A minibinder against a TonB C-terminal domain

The binder covers a mostly nonpolar patch on the C-terminal domain of a TonB-like protein, formed by two helices and their adjoining loops. It is a helical minibinder of 93 residues. All structures here are computed rather than measured, and the effect of each sequence change is inferred from how a prediction rates the interface.

Target sequence: MHLIDRIQPNYPPIARAVGVQGQVILRAIISRQGTIANLQVVSGHPMLVKAAVDAVKQWRYRPYVLNGQPVEVETQITVNFLLSGG

Starting binder: SSLRKALKAAEERLEKEFREHFSELFKEAKSDEQRIELIRSIIQSAKSEIILKIIVKALKKILRKIGRPDLEKKLDEIAEERKKKREEEEKNQ

Predicted starting complex, target first:
Amino acid sequence: MHLIDRIQPNYPPIARAVGVQGQVILRAIISRQGTIANLQVVSGHPMLVKAAVDAVKQWRYRPYVLNGQPVEVETQITVNFLLSGG
Amino acid sequence: SSLRKALKAAEERLEKEFREHFSELFKEAKSDEQRIELIRSIIQSAKSEIILKIIVKALKKILRKIGRPDLEKKLDEIAEERKKKREEEEKNQ
């Protein structure tokens, strides 16, 4: 999997105030053009999921090629939220 | 004192912000199981006892507003479980 553009998620201010940390795990179809399609949440804290989804929707991958043809690929995406002083 | 009043005002402001955000999450909960899991996830993530107290206050207001004060007993149980776990961990550390 070759990720070309990775937009960093914004840590939600309320999640930071509560103290929420952790991983959001998403499942996505990477289209023949390398864009994110069919993005679904597998797991993650409810206060973090939207931020992860909003960022990952903008991600771009290099198209996956099989036998000379671009194909759709299902992938699992992990987004980490760690409190960093602030 | 003026410090005490400022801290009280900050807690009230934070409670309101928590309540508004949590309310949006509760709109998506379709079952009591989902509501209880949402409560548990928020309470277990609280970073301090002060934050936990503010969270519990906000969640109780939400439960009353959505017509489910019957779930406040479960909320209190979840909050108490978290407090006991933390106290045991501190004694054993």

One target helix presents I14, A17 and V18, with P12 and V20 in the flanking loops. The other presents P46 and M47, just after H45. The starting binder meets this surface with F18, H21, F22 and L25 from its first helix, L38, S41 and S45 from its second, K47 from the following loop, and I51 and I55 from its third helix.

Each trial modifies the reference, meaning the best design so far, which is initially the starting binder. Substitutions always refer to the binder.

Trial 1 is F18->Y + F22->V. Once these are made, the binder is predicted to grip the target far more loosely than the reference does. F18 lies against the target's I14, A17 and V18, and F22 against its V18 and M47, whereas the variant cannot be placed reliably. Tyrosine brings a hydroxyl to a greasy surface and valine has less reach than phenylalanine, so either could be responsible.

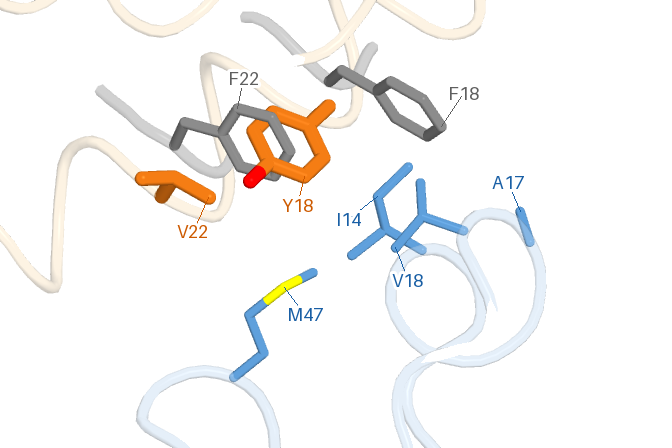
F18->Y + F22->V beside target I14, A17, V18 and M47, with old side chains in gray, new ones in orange and target residues in blue. Each close-up shows one of several predicted models, with close polar atoms joined by dashes; the text goes by what most predictions agree on, which may be fewer bonds.

Trial 2, L3->P + E28->G + E33->K + S45->A, is predicted to preserve affinity. The first three positions make no lasting contact with the target. Alanine at 45 stays against the target's V20 but gives up the serine's hydrogen bond to H45, which suggests that this bond is dispensable. The reference is unchanged.

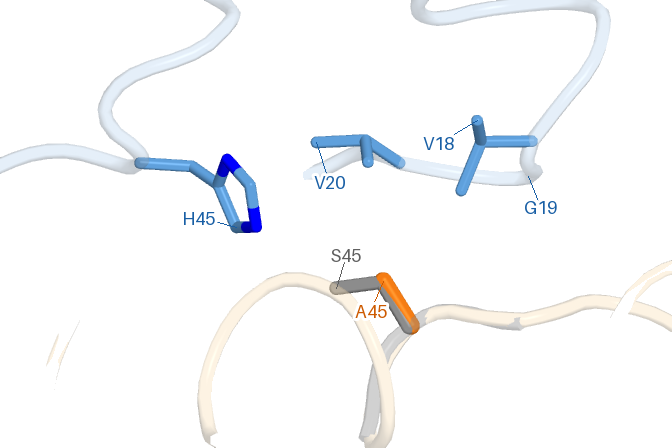
S45->A with target V18, G19, V20 and H45.

In trial 3, predicted binding with L25->M worsens sharply. The leucine rests on the target's P46, and with methionine no dependable binding arrangement emerges. Both side chains are hydrophobic, and the contacts do not explain so large a drop.

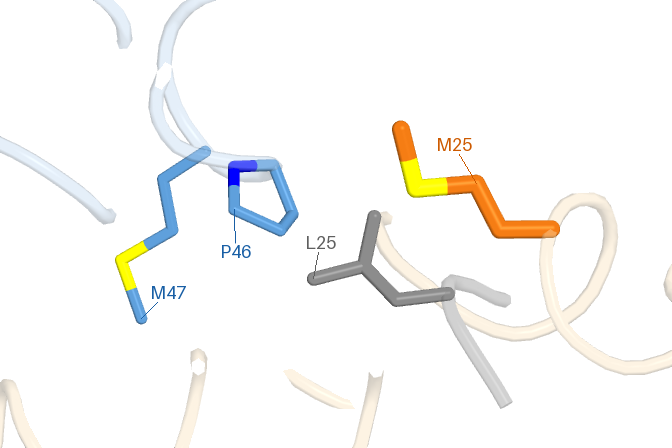
L25->M near target P46 and M47.

Trial 4, F18->V + H21->I + S41->M + S45->Y, may render the binder less potent at binding, according to the prediction. All four positions touch the target in the reference, H21 at I14 and M47, and both serines at H45. The variant's placement is uncertain. A shorter side chain at 18 could leave a gap, and bulky replacements for the serines could crowd H45, but these effects cannot be separated.

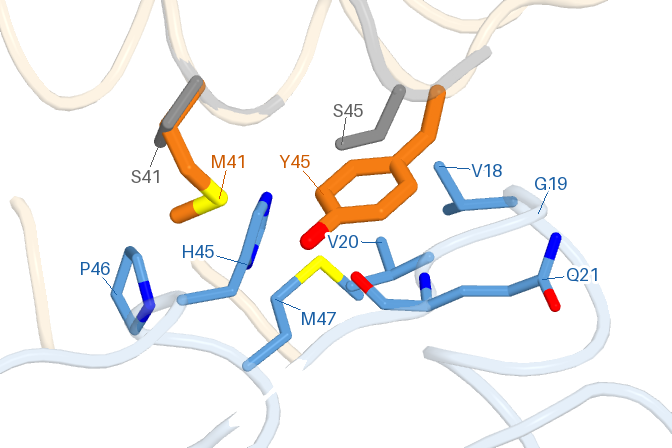
S45->Y + S41->M, overlaid on the reference pose, near target V20, H45, P46 and M47.

In trial 5, the A46->P change greatly decreases the binder's computed affinity. The alanine, in the loop after the second helix, only grazes the target's V18, and the proline variant finds no convincing position on the target. Proline restricts the backbone, which this version of the interface may not accommodate.

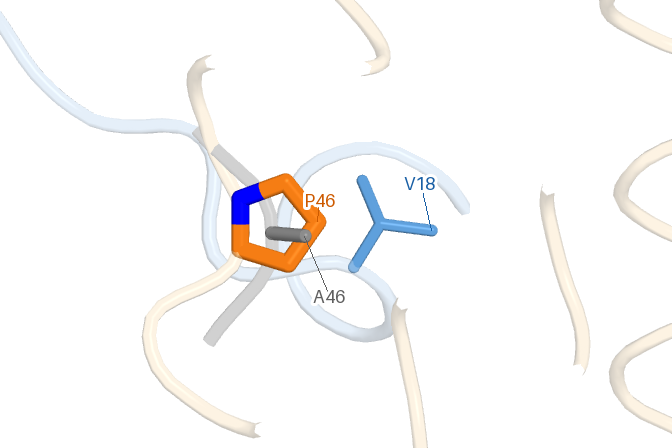
A46->P next to target V18.

Trial 6 is E17->F + F18->Y + L25->F + S41->P, and the binder is expected to hold the target more loosely than the reference does. The substitutions alter residues facing the target's I14, V18, H45 and P46, three of them on the first helix. No trustworthy complex is predicted, so the loss cannot be traced to any one of them.

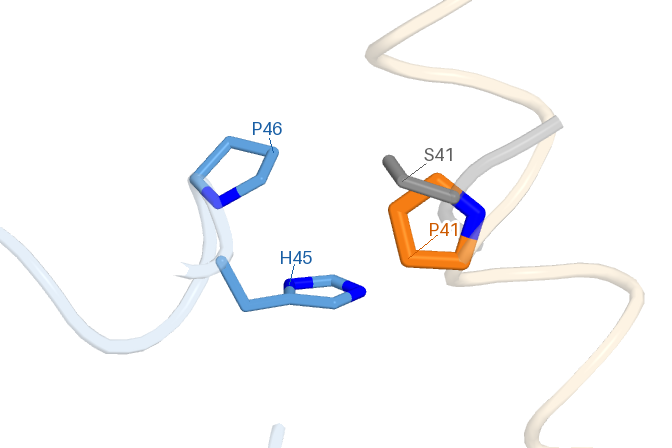
S41->P, superimposed on the reference pose, with target H45 and P46.

Trial 7, H21->F + A46->P, is predicted to enhance affinity. F21 keeps the histidine's contacts with the target's I14 and M47 and also reaches P12, while the new proline settles against the target's V18. Binder F22 loses its contact with V18, and S41 no longer presses on H45 or bonds to it through the backbone.

Since the proline alone fares badly in trial 5, phenylalanine makes the difference between those two variants, probably because a nonpolar ring suits this patch better than a polar one. Whether the proline helps alongside it is untested. Both are carried into the new reference.

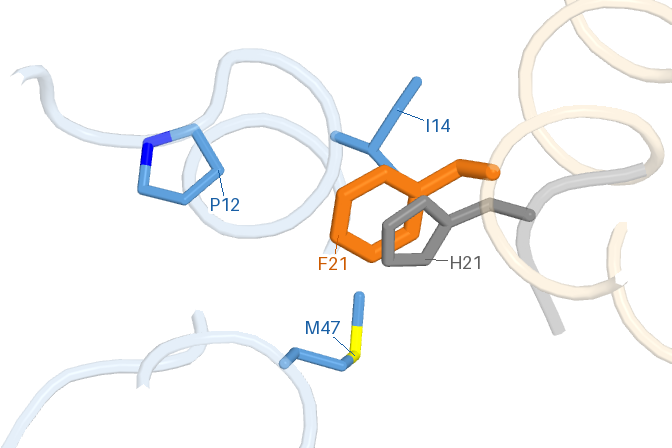
H21->F with target P12, I14 and M47.

In trial 8, modelled binding with F18->L + S41->P + I42->V + I51->V holds. L18 keeps the target's I14 but leaves V18, which binder V51 and L14 now cover. P41 makes a backbone hydrogen bond to H45, and V42 meets the target's H45 and P46. Meanwhile binder F21, F22 and L38 lose contact with the target's P12, M47 and P46, respectively. Gains and losses appear to cancel, and the reference stays.

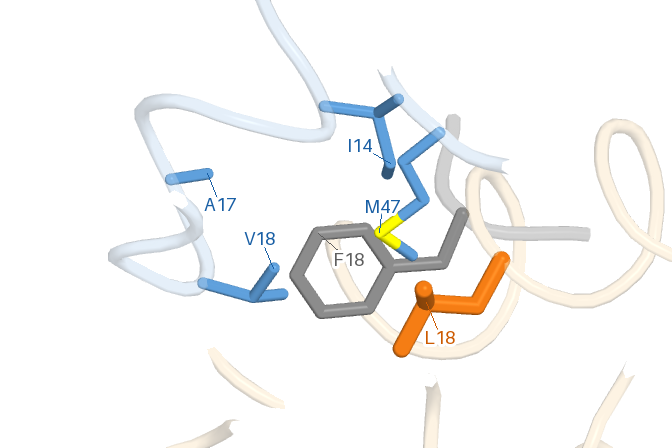
F18->L beside target I14, A17, V18 and M47.

Trial 9, S45->A, is expected to make the binder more potent at binding. The serine's hydrogen bond to the target's H45 gives way to light contacts with V18, V20 and H45, and binder S41 regains its backbone hydrogen bond to H45. Alanine favors helices and may let the second helix seat better. It shows no such benefit among the substitutions of trial 2, so the gain probably depends on the surrounding sequence. This variant becomes the reference.

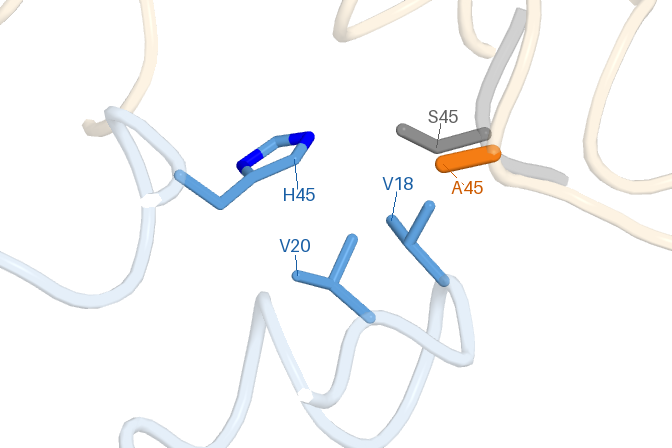
S45->A among target V18, V20 and H45.

In trial 10, the F22->Q + I42->M + P46->E + K47->M change strongly decreases predicted affinity. In the reference, binder F22 rests on the target's M47 and binder P46 on its V18, with I42 and K47 making only glancing contact. The variant has no well-defined pose. Putting an amide and a charge at two nonpolar contacts is a plausible cause, though neither is tested alone.

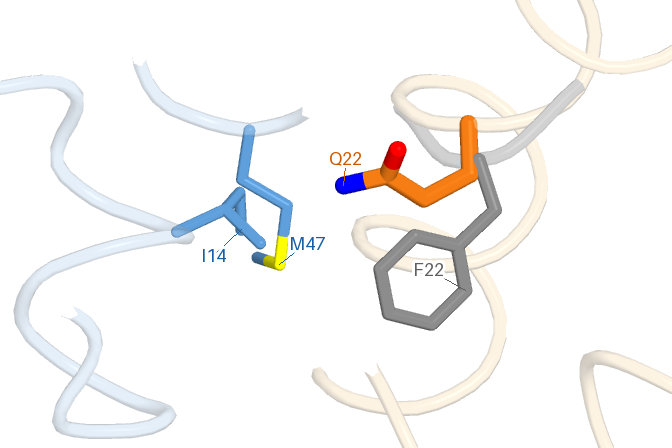
F22->Q, laid onto the reference pose, near target I14 and M47.

Trial 11 is K83->R, after which the binder should, by prediction, grip about as tightly as the reference. The position is on the fourth helix, and neither side chain steadily touches the target. The charge is also retained, so little effect is unsurprising. The substitution is not kept.

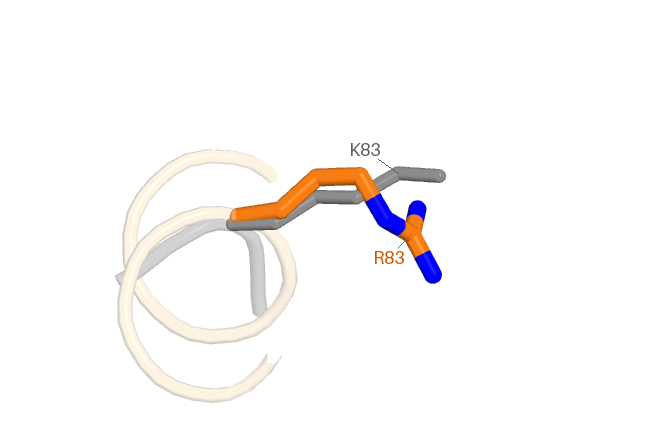
K83->R, with no target residue close enough to draw.

Trial 12, F18->M + I43->V + I54->L + E89->A, is predicted to raise affinity. Only position 18 contacts the target, with methionine keeping I14 but letting go of A17 and V18. Binder F22 now reaches the target's I14, and I51 rests on its V18. A flexible side chain at 18 may give its neighbors room, or the other substitutions may adjust the fold, and none can be credited alone. All four enter the reference.

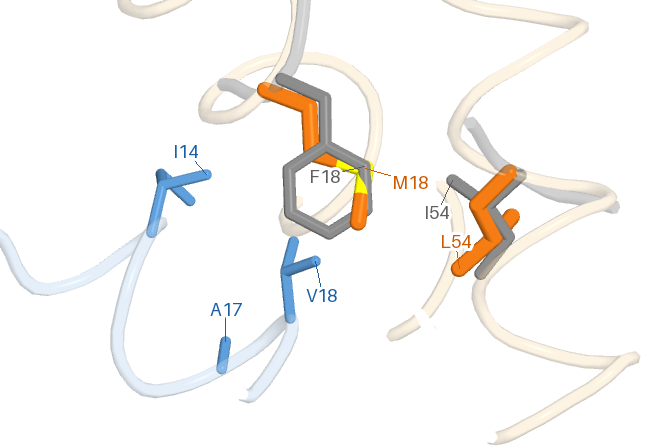
F18->M + I54->L with target I14, A17 and V18.

In trial 13, computed binding with L25->M holds steady. Methionine covers the target's P46 and M47 just as leucine does. The contrast with trial 3 suggests that the present interface tolerates a change that the starting one does not. Leucine remains in the reference.

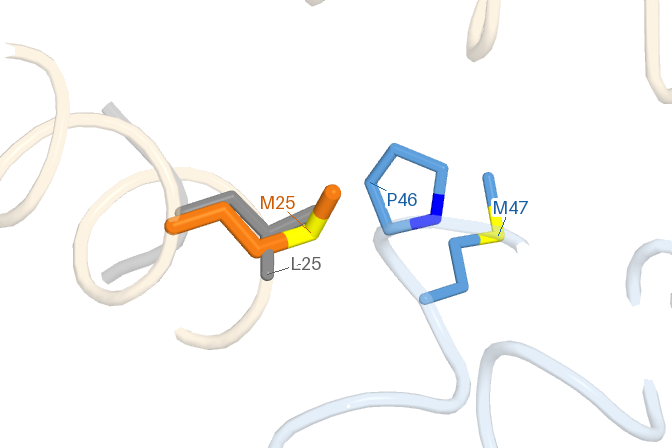
L25->M against target P46 and M47.

Trial 14, L25->M + D70->H, is predicted to leave the binder much less potent at binding. M25 keeps the same contacts, and position 70, on the fourth helix, has no steady ones before or after. Yet binder S41 shifts from the target's P46 toward H45, A45 meets the target's G19, and binder P46 and I51 both come off the target's V18. Comparison with trial 13 points to D70->H, at least alongside M25. It may act through the binder's fold, but the contacts do not show how.

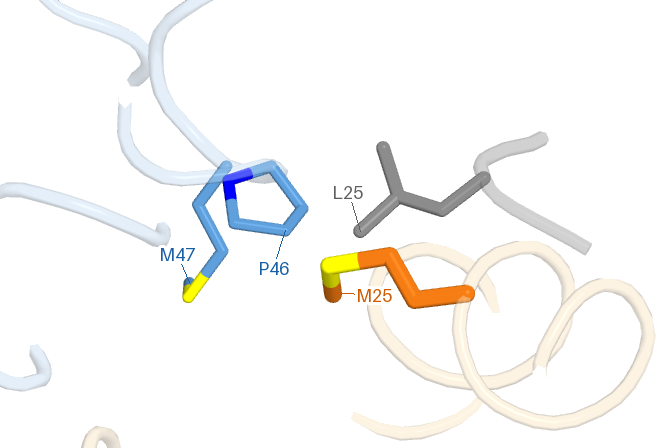
L25->M beside target P46 and M47.

In trial 15, the E17->D change leaves expected affinity essentially unaltered. Both acidic side chains just brush the target's I14, so length seems to matter little at this edge of the interface. The reference keeps glutamate.

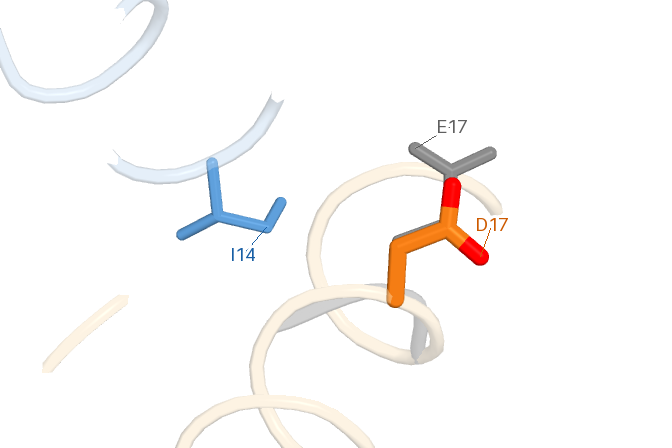
E17->D near target I14.

Trial 16 is I55->V, and the modelled grip is about as tight as that of the reference. The shorter valine only skims the target's V18, where isoleucine makes full contact. Neighboring binder residues may cover V18 well enough to compensate. Isoleucine stays.

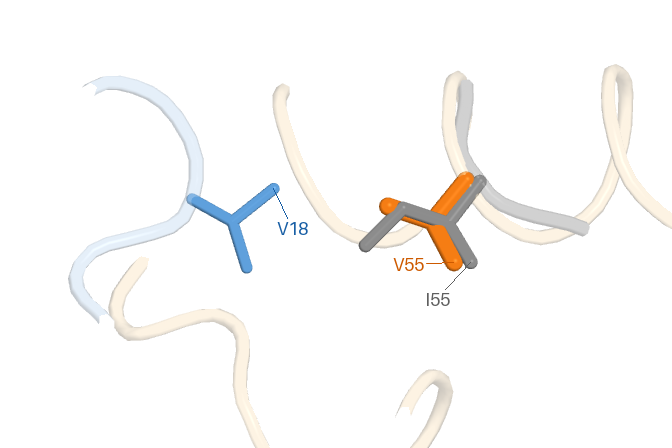
I55->V next to target V18.

Trial 17, I51->W + I55->M, is predicted to reduce affinity. Both new side chains still touch the target's V18, and tryptophan also reaches A17. However, binder L25 loses the target's P46, and binder P46 loses the target's V18. The added bulk may push the rest of the binder out of position.

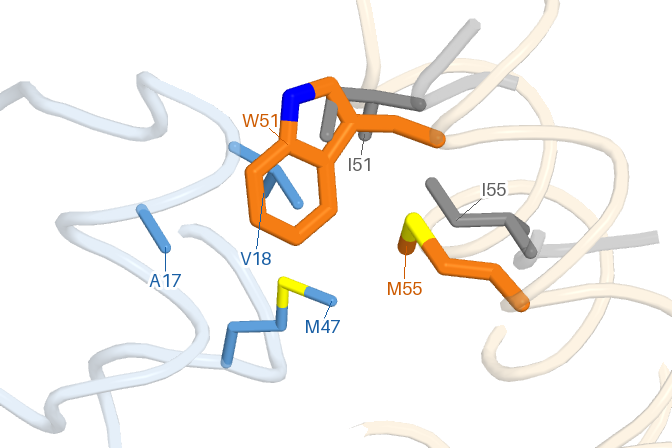
I51->W + I55->M with target A17, V18 and M47.

The best design overall is that of trial 12, with a confidently modelled interface and far better predicted binding than the start. It carries F18->M + H21->F + I43->V + S45->A + A46->P + I54->L + E89->A.

Final binder: SSLRKALKAAEERLEKEMREFFSELFKEAKSDEQRIELIRSIVQAPKSEIILKLIVKALKKILRKIGRPDLEKKLDEIAEERKKKREEAEKNQ

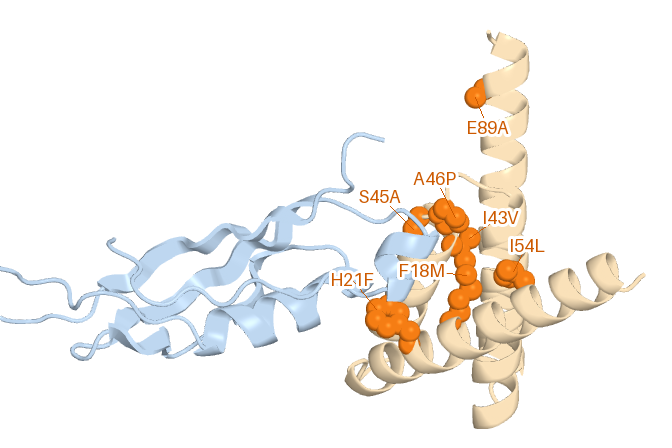
The final complex, with the target in pale blue, the binder in pale orange and side chains that differ from the start as orange spheres.

The predictions favor a binder that covers this patch with close-fitting nonpolar side chains. Phenylalanines at binder positions 21 and 22 share the target's I14 and M47, with F21 extending to P12, and position 18 can meet I14 without being aromatic. Binder L25, L38 and I42 cover the target's P46 and M47. Around the target's H45, the preferred arrangement is a backbone hydrogen bond from binder position 41 and a small alanine at 45. The target's V18 suits medium-sized aliphatic residues at 51 and 55, together with the binder's proline at 46, which is favored only in designs that also have F21.

The predictions argue against combinations that put polar or charged groups on these nonpolar contacts, replace F22, or add bulk at 41 and 45 or at 51 and 55. They also favor keeping binder D70, even though it makes no steady contact with the target.